The target is a HEPN domain-containing protein from an Atribacteria bacterium.

Target sequence: MKKHRKESKRWFDQSLEDLISAKILHYNKRYYLVCFLSHQIVEKALKSVIYLNKEDLVLGHSIKKLSNWAGEFDNRFKKLGLEVSILDTYYIPTRYPNGLPDGIPAEIFNKNIAQNALNLVKKSIKVVRNYLILNFFRII

Starting minibinder: MTPEEILEALLRGVDFTDEEVKEYADIVRNADELSDEEKSMALRALKSVLILNGIDEEIIERYFGDR

A model of the two together, with the target as the first chain:
Amino acid sequence: MKKHRKESKRWFDQSLEDLISAKILHYNKRYYLVCFLSHQIVEKALKSVIYLNKEDLVLGHSIKKLSNWAGEFDNRFKKLGLEVSILDTYYIPTRYPNGLPDGIPAEIFNKNIAQNALNLVKKSIKVVRNYLILNFFRII
Amino acid sequence: MTPEEILEALLRGVDFTDEEVKEYADIVRNADELSDEEKSMALRALKSVLILNGIDEEIIERYFGDR
């Protein structure tokens, strides 16, 4: 397996493991961590696309920037980014009280916010999965 | 279903039931026409369906652990 295909698979696999963790946390009502992991899942899934396209070093945490970057390879990722870049607003405030005007992350990020974040994750995973299938299989 | 039909259905966005995913994973694992790389990616795609359906992590590991 070529280095870039192996790296792409590693990032996609980790995004799926993070999703399993997010569902466990959701079941246990740890909604602020669900929101944080939702950002992490989409970041990793988008990096899997970028690594598949032979990039050596994919840095950054911005879903907006990563979706635009992945969009250079397939315009569906630019369209996806318009919908899911809101997850960037969860990256700092879910971990640090000083990222919020008041309160703590555990109080602010509620069930409804977490469920919306998981819905965006589901959409993102489906788009990335389709891209990976098309690039790994010749039968399509 | 053939492995090719399974992959085409995934691309079209067809939702599989949990039972269908289990059946299709066995088909993919036994598909001599698929390379190891193709099998690996197809199994990851099928695993994602179970994860998105909210299946118990123990069940996901049983079907999609290193086997």
């Amino acid at each position: 397996m070529k280095k870039h295909r192996k790296e792409s698979k590693r990032w996609f696999d980790q995004s799926l493991e993070d999703l399993i963790s997010a569902k466990i946390l959701h079941y246990n009502k740890r909604y602020y961590l669900v929101c944080f992991l939702s950002h992490q899942i989409v970041e990793k899934a988008l990096k899997s696309v970028i690594y598949l396209n032979k990039e050596d070093l994919v840095l950054g945490h911005s879903i907006k920037k990563l979706s635009n970057w992945a969009g250079e390879f397939d315009n569906r990722f630019k369209k996806l980014g318009l919908e899911v870049s809101i997850l960037d607003t969860y990256y700092i405030p879910t971990r640090y009280p000083n990222g919020l005007p008041d309160g703590i992350p555990a109080e602010i990020f509620n069930k409804n916010i977490a469920q919306n974040a998981l819905n965006l994750v589901k959409k993102s995973i489906k788009v990335v999965r389709n891209y990976l299938i098309l690039n790994f299989f010749r039968i399509i | 279903m053939t492995p090719e039909e399974i992959l085409e259905a995934l691309l079209r966005g067809v939702d599989f039931t949990d039972e269908e995913v289990k059946e299709y994973a066995d088909i993919v694992r036994n598909a001599d026409e698929l390379s190891d790389e193709e099998k690996s990616m197809a199994l990851r795609a099928l695993k994602s369906v179970l994860i998105l359906n909210g299946i118990d992590e123990e069940i996901i590991e049983r079907y999609f652990g290193d086997r």

All structures and effects on binding described here are computed predictions, not measurements.

What do we expect from E4->R/I60->V? Binder E4, in helix 1, rests on target I139, and I60, in helix 4, meets target I20.

Result: The variant is predicted to bind worse, so the parent stays. The binder shifts its pose, and neither new residue keeps a steady contact.

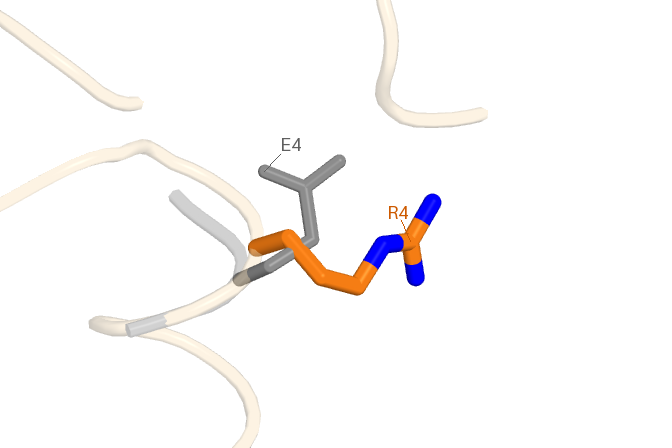
E4->R, with the old binder overlaid on the new pose, the old side chain gray and the new orange; target residues, blue in close-ups, are too distant to appear. The close-ups each come from a single predicted structure, whose polar contacts are dashed; only those that persist from model to model count as bonds in the text.

How does L34->Q/E37->I/A42->V fare? The binder's loop residue L34 lies against target F137, which A42 grazes from helix 3. Binder E37 touches target M1 and F136 and forms a salt bridge with R5.

Result: It is predicted to be very damaging, with no reliable placement of the binder. Losing both a charge pair and a nonpolar contact may be responsible.

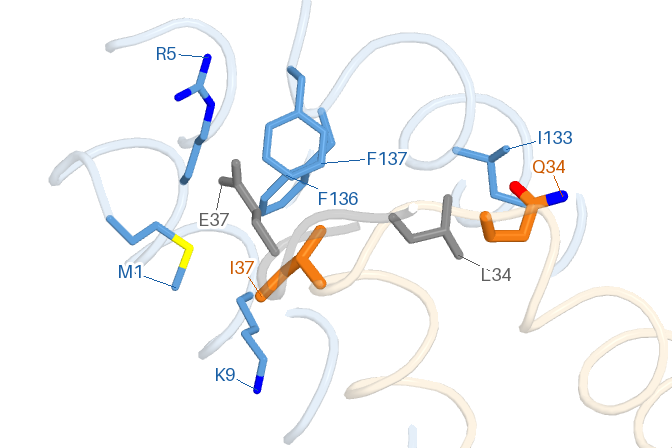
E37->I and L34->Q near target R5, F136 and F137.

What about R44->E/A45->K, in helix 3? Binder R44 lies along target K9 and F12 and pairs with target D13, while A45 faces target R129 and I133.

Result: The calculation strongly disfavors it and finds no convincing complex. Repulsion is plausible, since glutamate would face target D13 and lysine target R129.

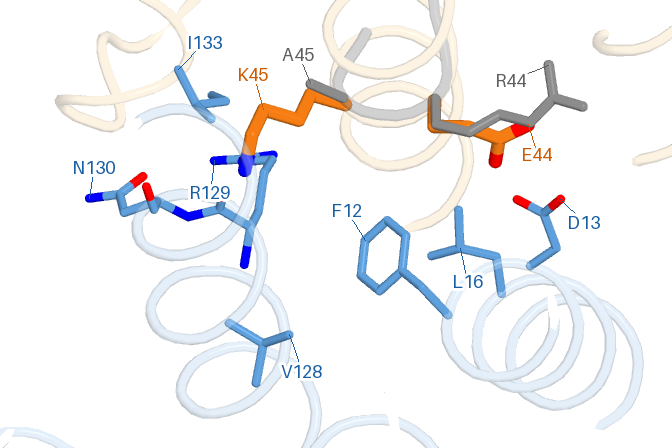
R44->E and A45->K, overlaid on the parent's pose, near target D13, R129 and I133.

What happens with E4->R/I51->V/N53->D? Binder E4 touches target I139. Late in helix 3, I51 covers target L16, L19 and I20, while N53 has no stable partner.

Result: This variant is predicted to bind better and becomes the parent. V51 retains target L19 and I20 and makes a backbone hydrogen bond to K23. Binder R4 and D53 only brush the target, so valine may matter most, though nothing isolates it.

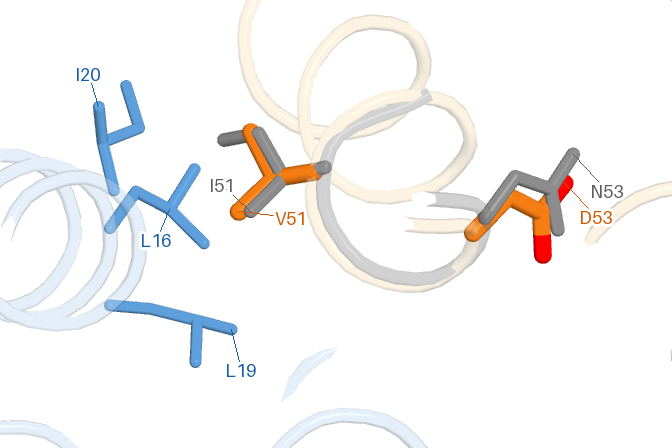
I51->V and N53->D, with target L16, L19 and I20.

Where does P3->V/G13->D/V14->A/A45->F lead? Binder P3 grazes target I139, loop residues G13 and V14 make no lasting contact, and A45 touches target R129.

Result: It is predicted to be advantageous, and all four mutations carry forward. F45 reaches target F12, R129, L132, I133 and F137. Binder D13 forms salt bridges with target K126 and R129, and V3 settles on target I139. Filling a largely nonpolar hollow and complementing nearby positive charges could both contribute.

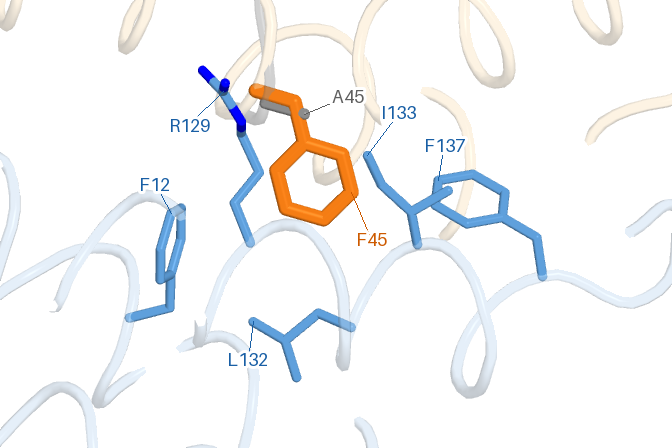
A45->F among target F12, R129, L132, I133 and F137.

How would you judge L34->R/E38->K/S48->D/V51->S? Binder L34 touches target I139, and E38 lies on target F136 and F137 while bonding to the R138 backbone. Binder S48 hydrogen-bonds to target R129, and V51 covers target L16, L19 and I20.

Result: This is expected to be a much weaker binder, and no dependable pose emerges. Charged and polar replacements probably suit these mostly oily surfaces poorly.

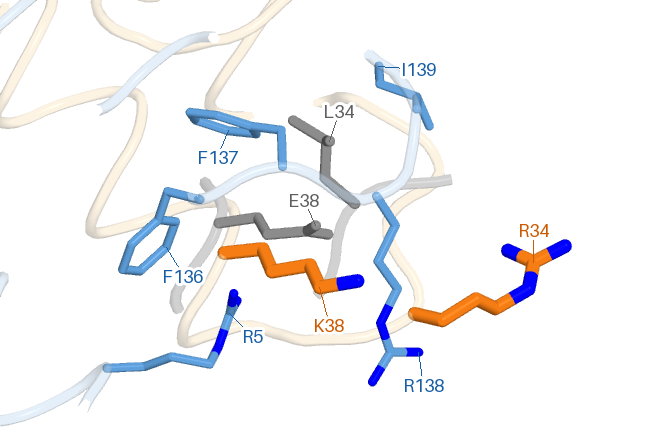
E38->K and L34->R, overlaid on the parent's pose, near target R5, F137, R138 and I139.

What does S40->Q/L52->W do? In helix 3, binder S40 hydrogen-bonds to target K9, and L52 nestles against target K122, I125 and K126.

Result: Predicted binding is far weaker, and the binder's position is uncertain. Tryptophan may be too bulky here, though glutamine could also disturb the bond to target K9.

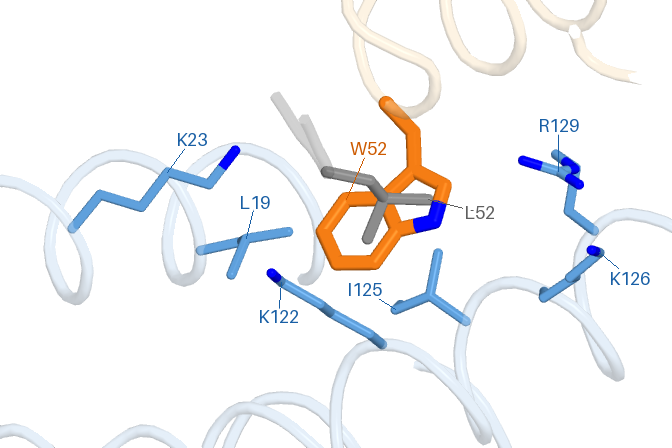
L52->W near target L19, K122, I125 and K126.

And L10->Y/D13->Q/V51->L? Binder L10, in helix 1, touches target I133, binder D13 pairs with target K126 and R129, and V51 sits on target L16, L19 and I20.

Result: The combination is strongly disfavored by the calculation. Y10 gains a hydrogen bond to target R129, but Q13 disengages and L51 trades its packing on target L16 for K23. The lost salt bridges may outweigh the new bond.

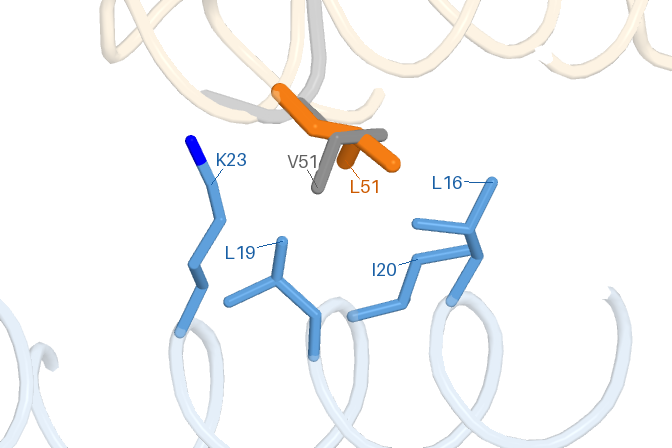
V51->L beside target L16, L19, I20 and K23.

What follows from L10->I/S48->W? Binder L10 leans on target I133, while S48 touches target L16 and hydrogen-bonds to R129.

Result: The variant is predicted to bind much more weakly. I10 adds contact with target R129, and W48 reaches target L16, L19 and I125. However, the serine's bond disappears and binder L52 loses target I125 and K126, suggesting that tryptophan crowds out its neighbor.

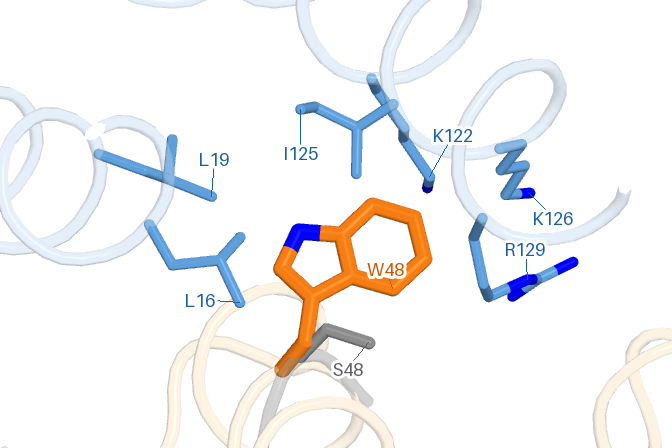
S48->W near target L16, L19, I125 and R129.

How about M41->F/F45->M/V51->N, all in helix 3? Binder M41 contacts target K9, F12, F136 and F137, F45 fills the hollow by target I133, and V51 covers the patch around target L19.

Result: It is predicted to bind far worse. F41 and M45 keep their predecessors' partners, but N51 loses hold of the target, and salt bridges to target R5 and K126 vanish. A polar amide facing a nonpolar patch is one likely cost.

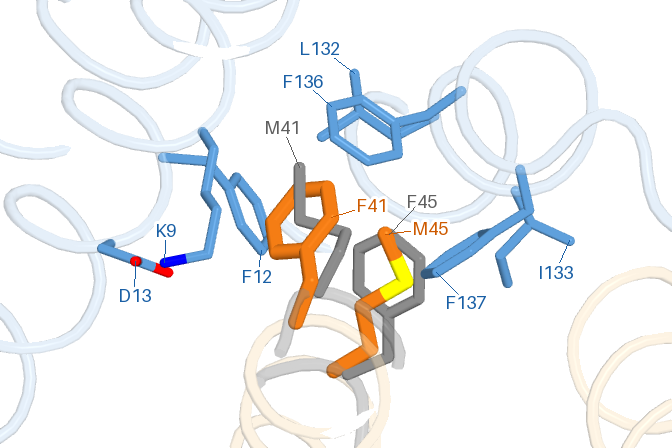
M41->F and F45->M near target F12, L132, F136 and F137.

Does it matter if two side chains shrink, as in E37->A/V51->S? Binder E37 pairs with target R5 and touches F136, while V51 meets target L16, L19 and I20.

Result: The pair is predicted to be highly damaging, leaving no trustworthy pose. Alanine cannot form the salt bridge and serine offers little nonpolar surface, so either could contribute.

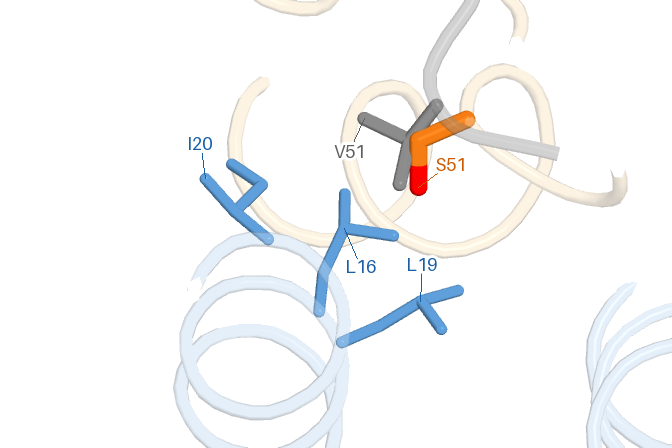
V51->S, overlaid on the parent's pose, beside target L16, L19 and I20.

What would you guess for R4->F/L34->Y/F45->W/K47->V? Binder R4 bonds to the backbone of target I139, which L34 also touches. F45 occupies the hollow by target F12, and K47 lies on target L16 and pairs with E17.

Result: A far weaker binder is expected, with no well-defined complex. Tryptophan may overfill the hollow, and the side-chain bonds from binder positions 4 and 47 are no longer possible.

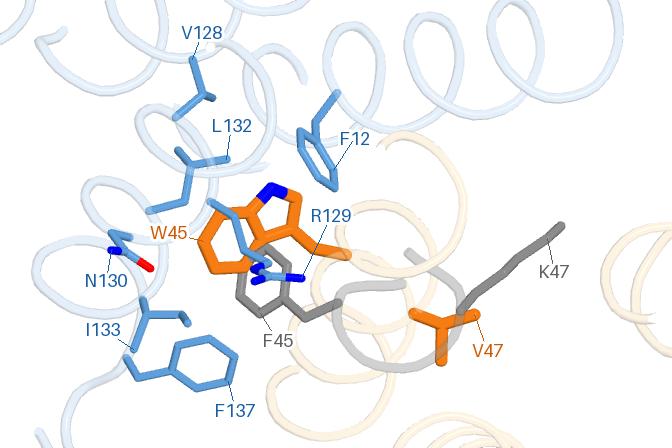
F45->W and K47->V, overlaid on the parent's pose, with target F12, R129, I133 and F137.

What comes of I60->V/F64->V? Neither binder I60, in helix 4, nor F64, in the loop beyond, steadily touches the target in this parent.

Result: The variant is predicted to bind more tightly and becomes the parent. Both valines meet target I24, V60 also reaches target Y27, and binder D53 pairs with target K122. Smaller side chains may let this end settle closer. I60->V also appeared in a disfavored variant, so its value may depend on context.

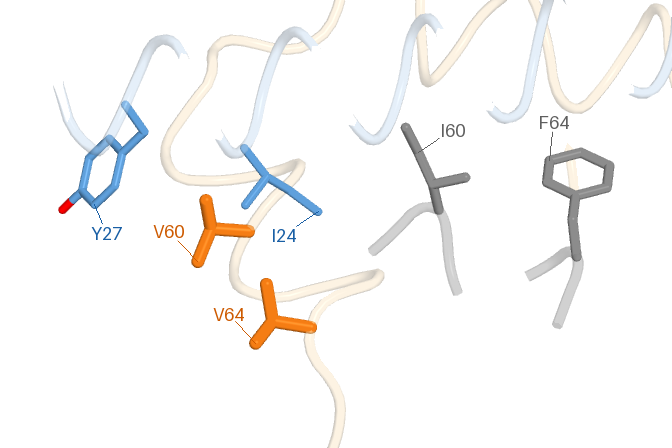
I60->V and F64->V near target I24 and Y27, with the old binder overlaid on the new pose.

How does E38->N/K47->R/G54->A compare? Binder E38 engages target F136, F137 and the R138 backbone, K47 pairs with target E17, and the loop backbone at G54 bonds to target K23.

Result: It is disfavored by the calculation. R47 and A54 preserve the old contacts, whereas N38 gives up target F136 and R138 for a hydrogen bond to R5. Binder R4 and L7 lose contacts too, suggesting a looser hold on the target's C-terminal end.

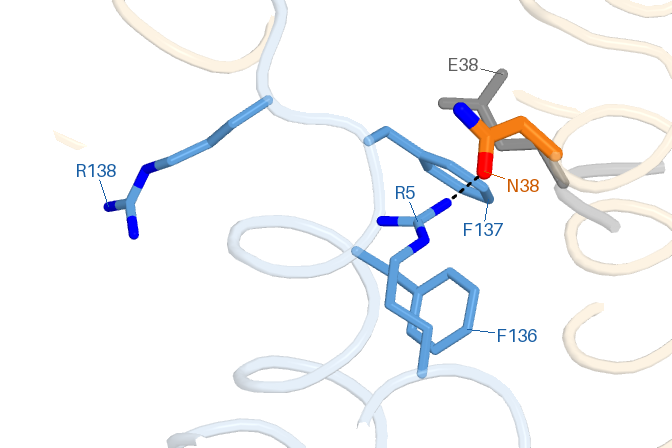
E38->N near target R5, F136, F137 and R138.

What should L34->M/F45->A/V51->I do? Binder L34 touches target F137 and I139, F45 fills the hollow by target F12, and V51 covers the patch around target L19.

Result: It is predicted to be severely damaging, and the binder cannot be placed reliably. Emptying the hollow is a plausible cause, although the starting design found a pose with both A45 and I51, so M34 may contribute.

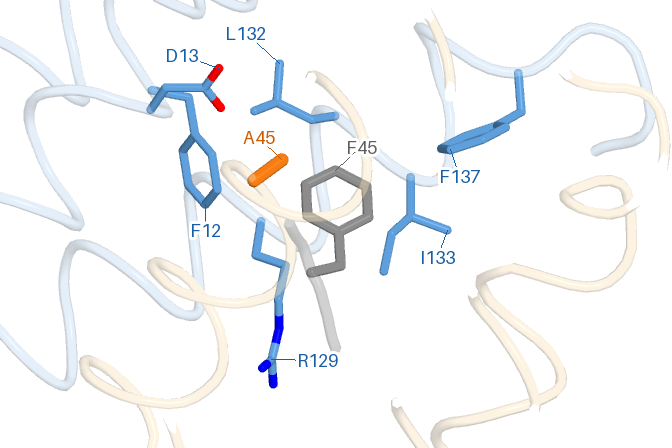
F45->A, overlaid on the parent's pose, near target F12, L132, I133 and F137.

And what of L7->F/L34->M? Binder L7, in helix 1, sits against target I133, F137 and I140, while L34 meets target F137 and I139.

Result: Much weaker binding is predicted, without a credible pose. Both replacements are nonpolar, so shape probably matters here, but neither is tested alone.

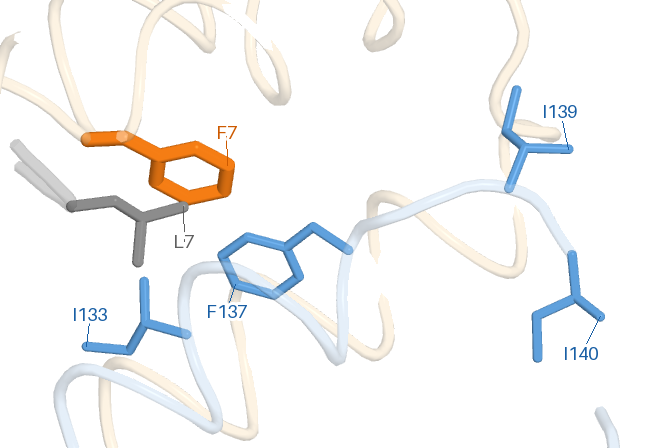
L7->F near target I133, F137, I139 and I140.

The best design is therefore the parent produced by I60->V/F64->V. It also carries P3->V/E4->R/G13->D/V14->A/A45->F/I51->V/N53->D and is predicted to bind far better than the start.

Final sequence: MTVREILEALLRDADFTDEEVKEYADIVRNADELSDEEKSMALRFLKSVLVLDGIDEEIVERYVGDR

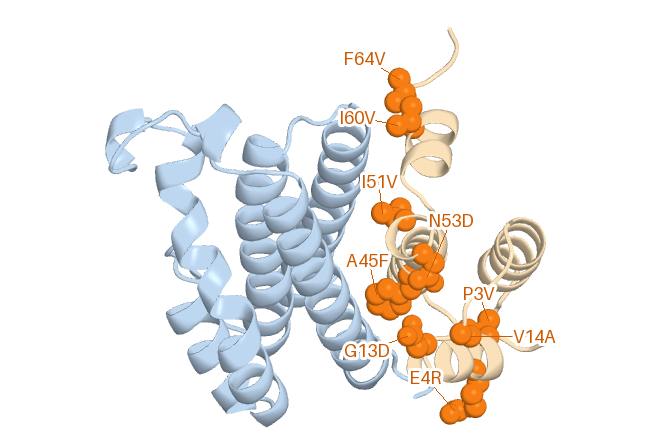
The final complex, with the target pale blue, the binder pale orange and side chains that differ from the start as orange spheres.

What, then, does this target want? Because mutations always came in groups, preferences at single positions are inferences. The predictions favor a nonpolar face on binder helix 3: M41 against target F136 and F137, phenylalanine at 45 in the hollow by target F12 and I133, and V51 and L52 around target L19. Binder leucines 7 and 34 hold the target's C-terminal end, while small valines at 60 and 64 suit target I24.

Around this core, the predictions favor complementary polar groups. Binder E37 pairs with target R5, binder R44 and K47 with the acidic patch of target D13 and E17, and binder D13 and D53 with the basic stretch of target K122, K126 and R129. Binder E38, S40 and S48 supply hydrogen bonds. The calculations disfavor variants that remove or reverse these charges, make binder position 51 polar, or put tryptophan at 45, 48 or 52.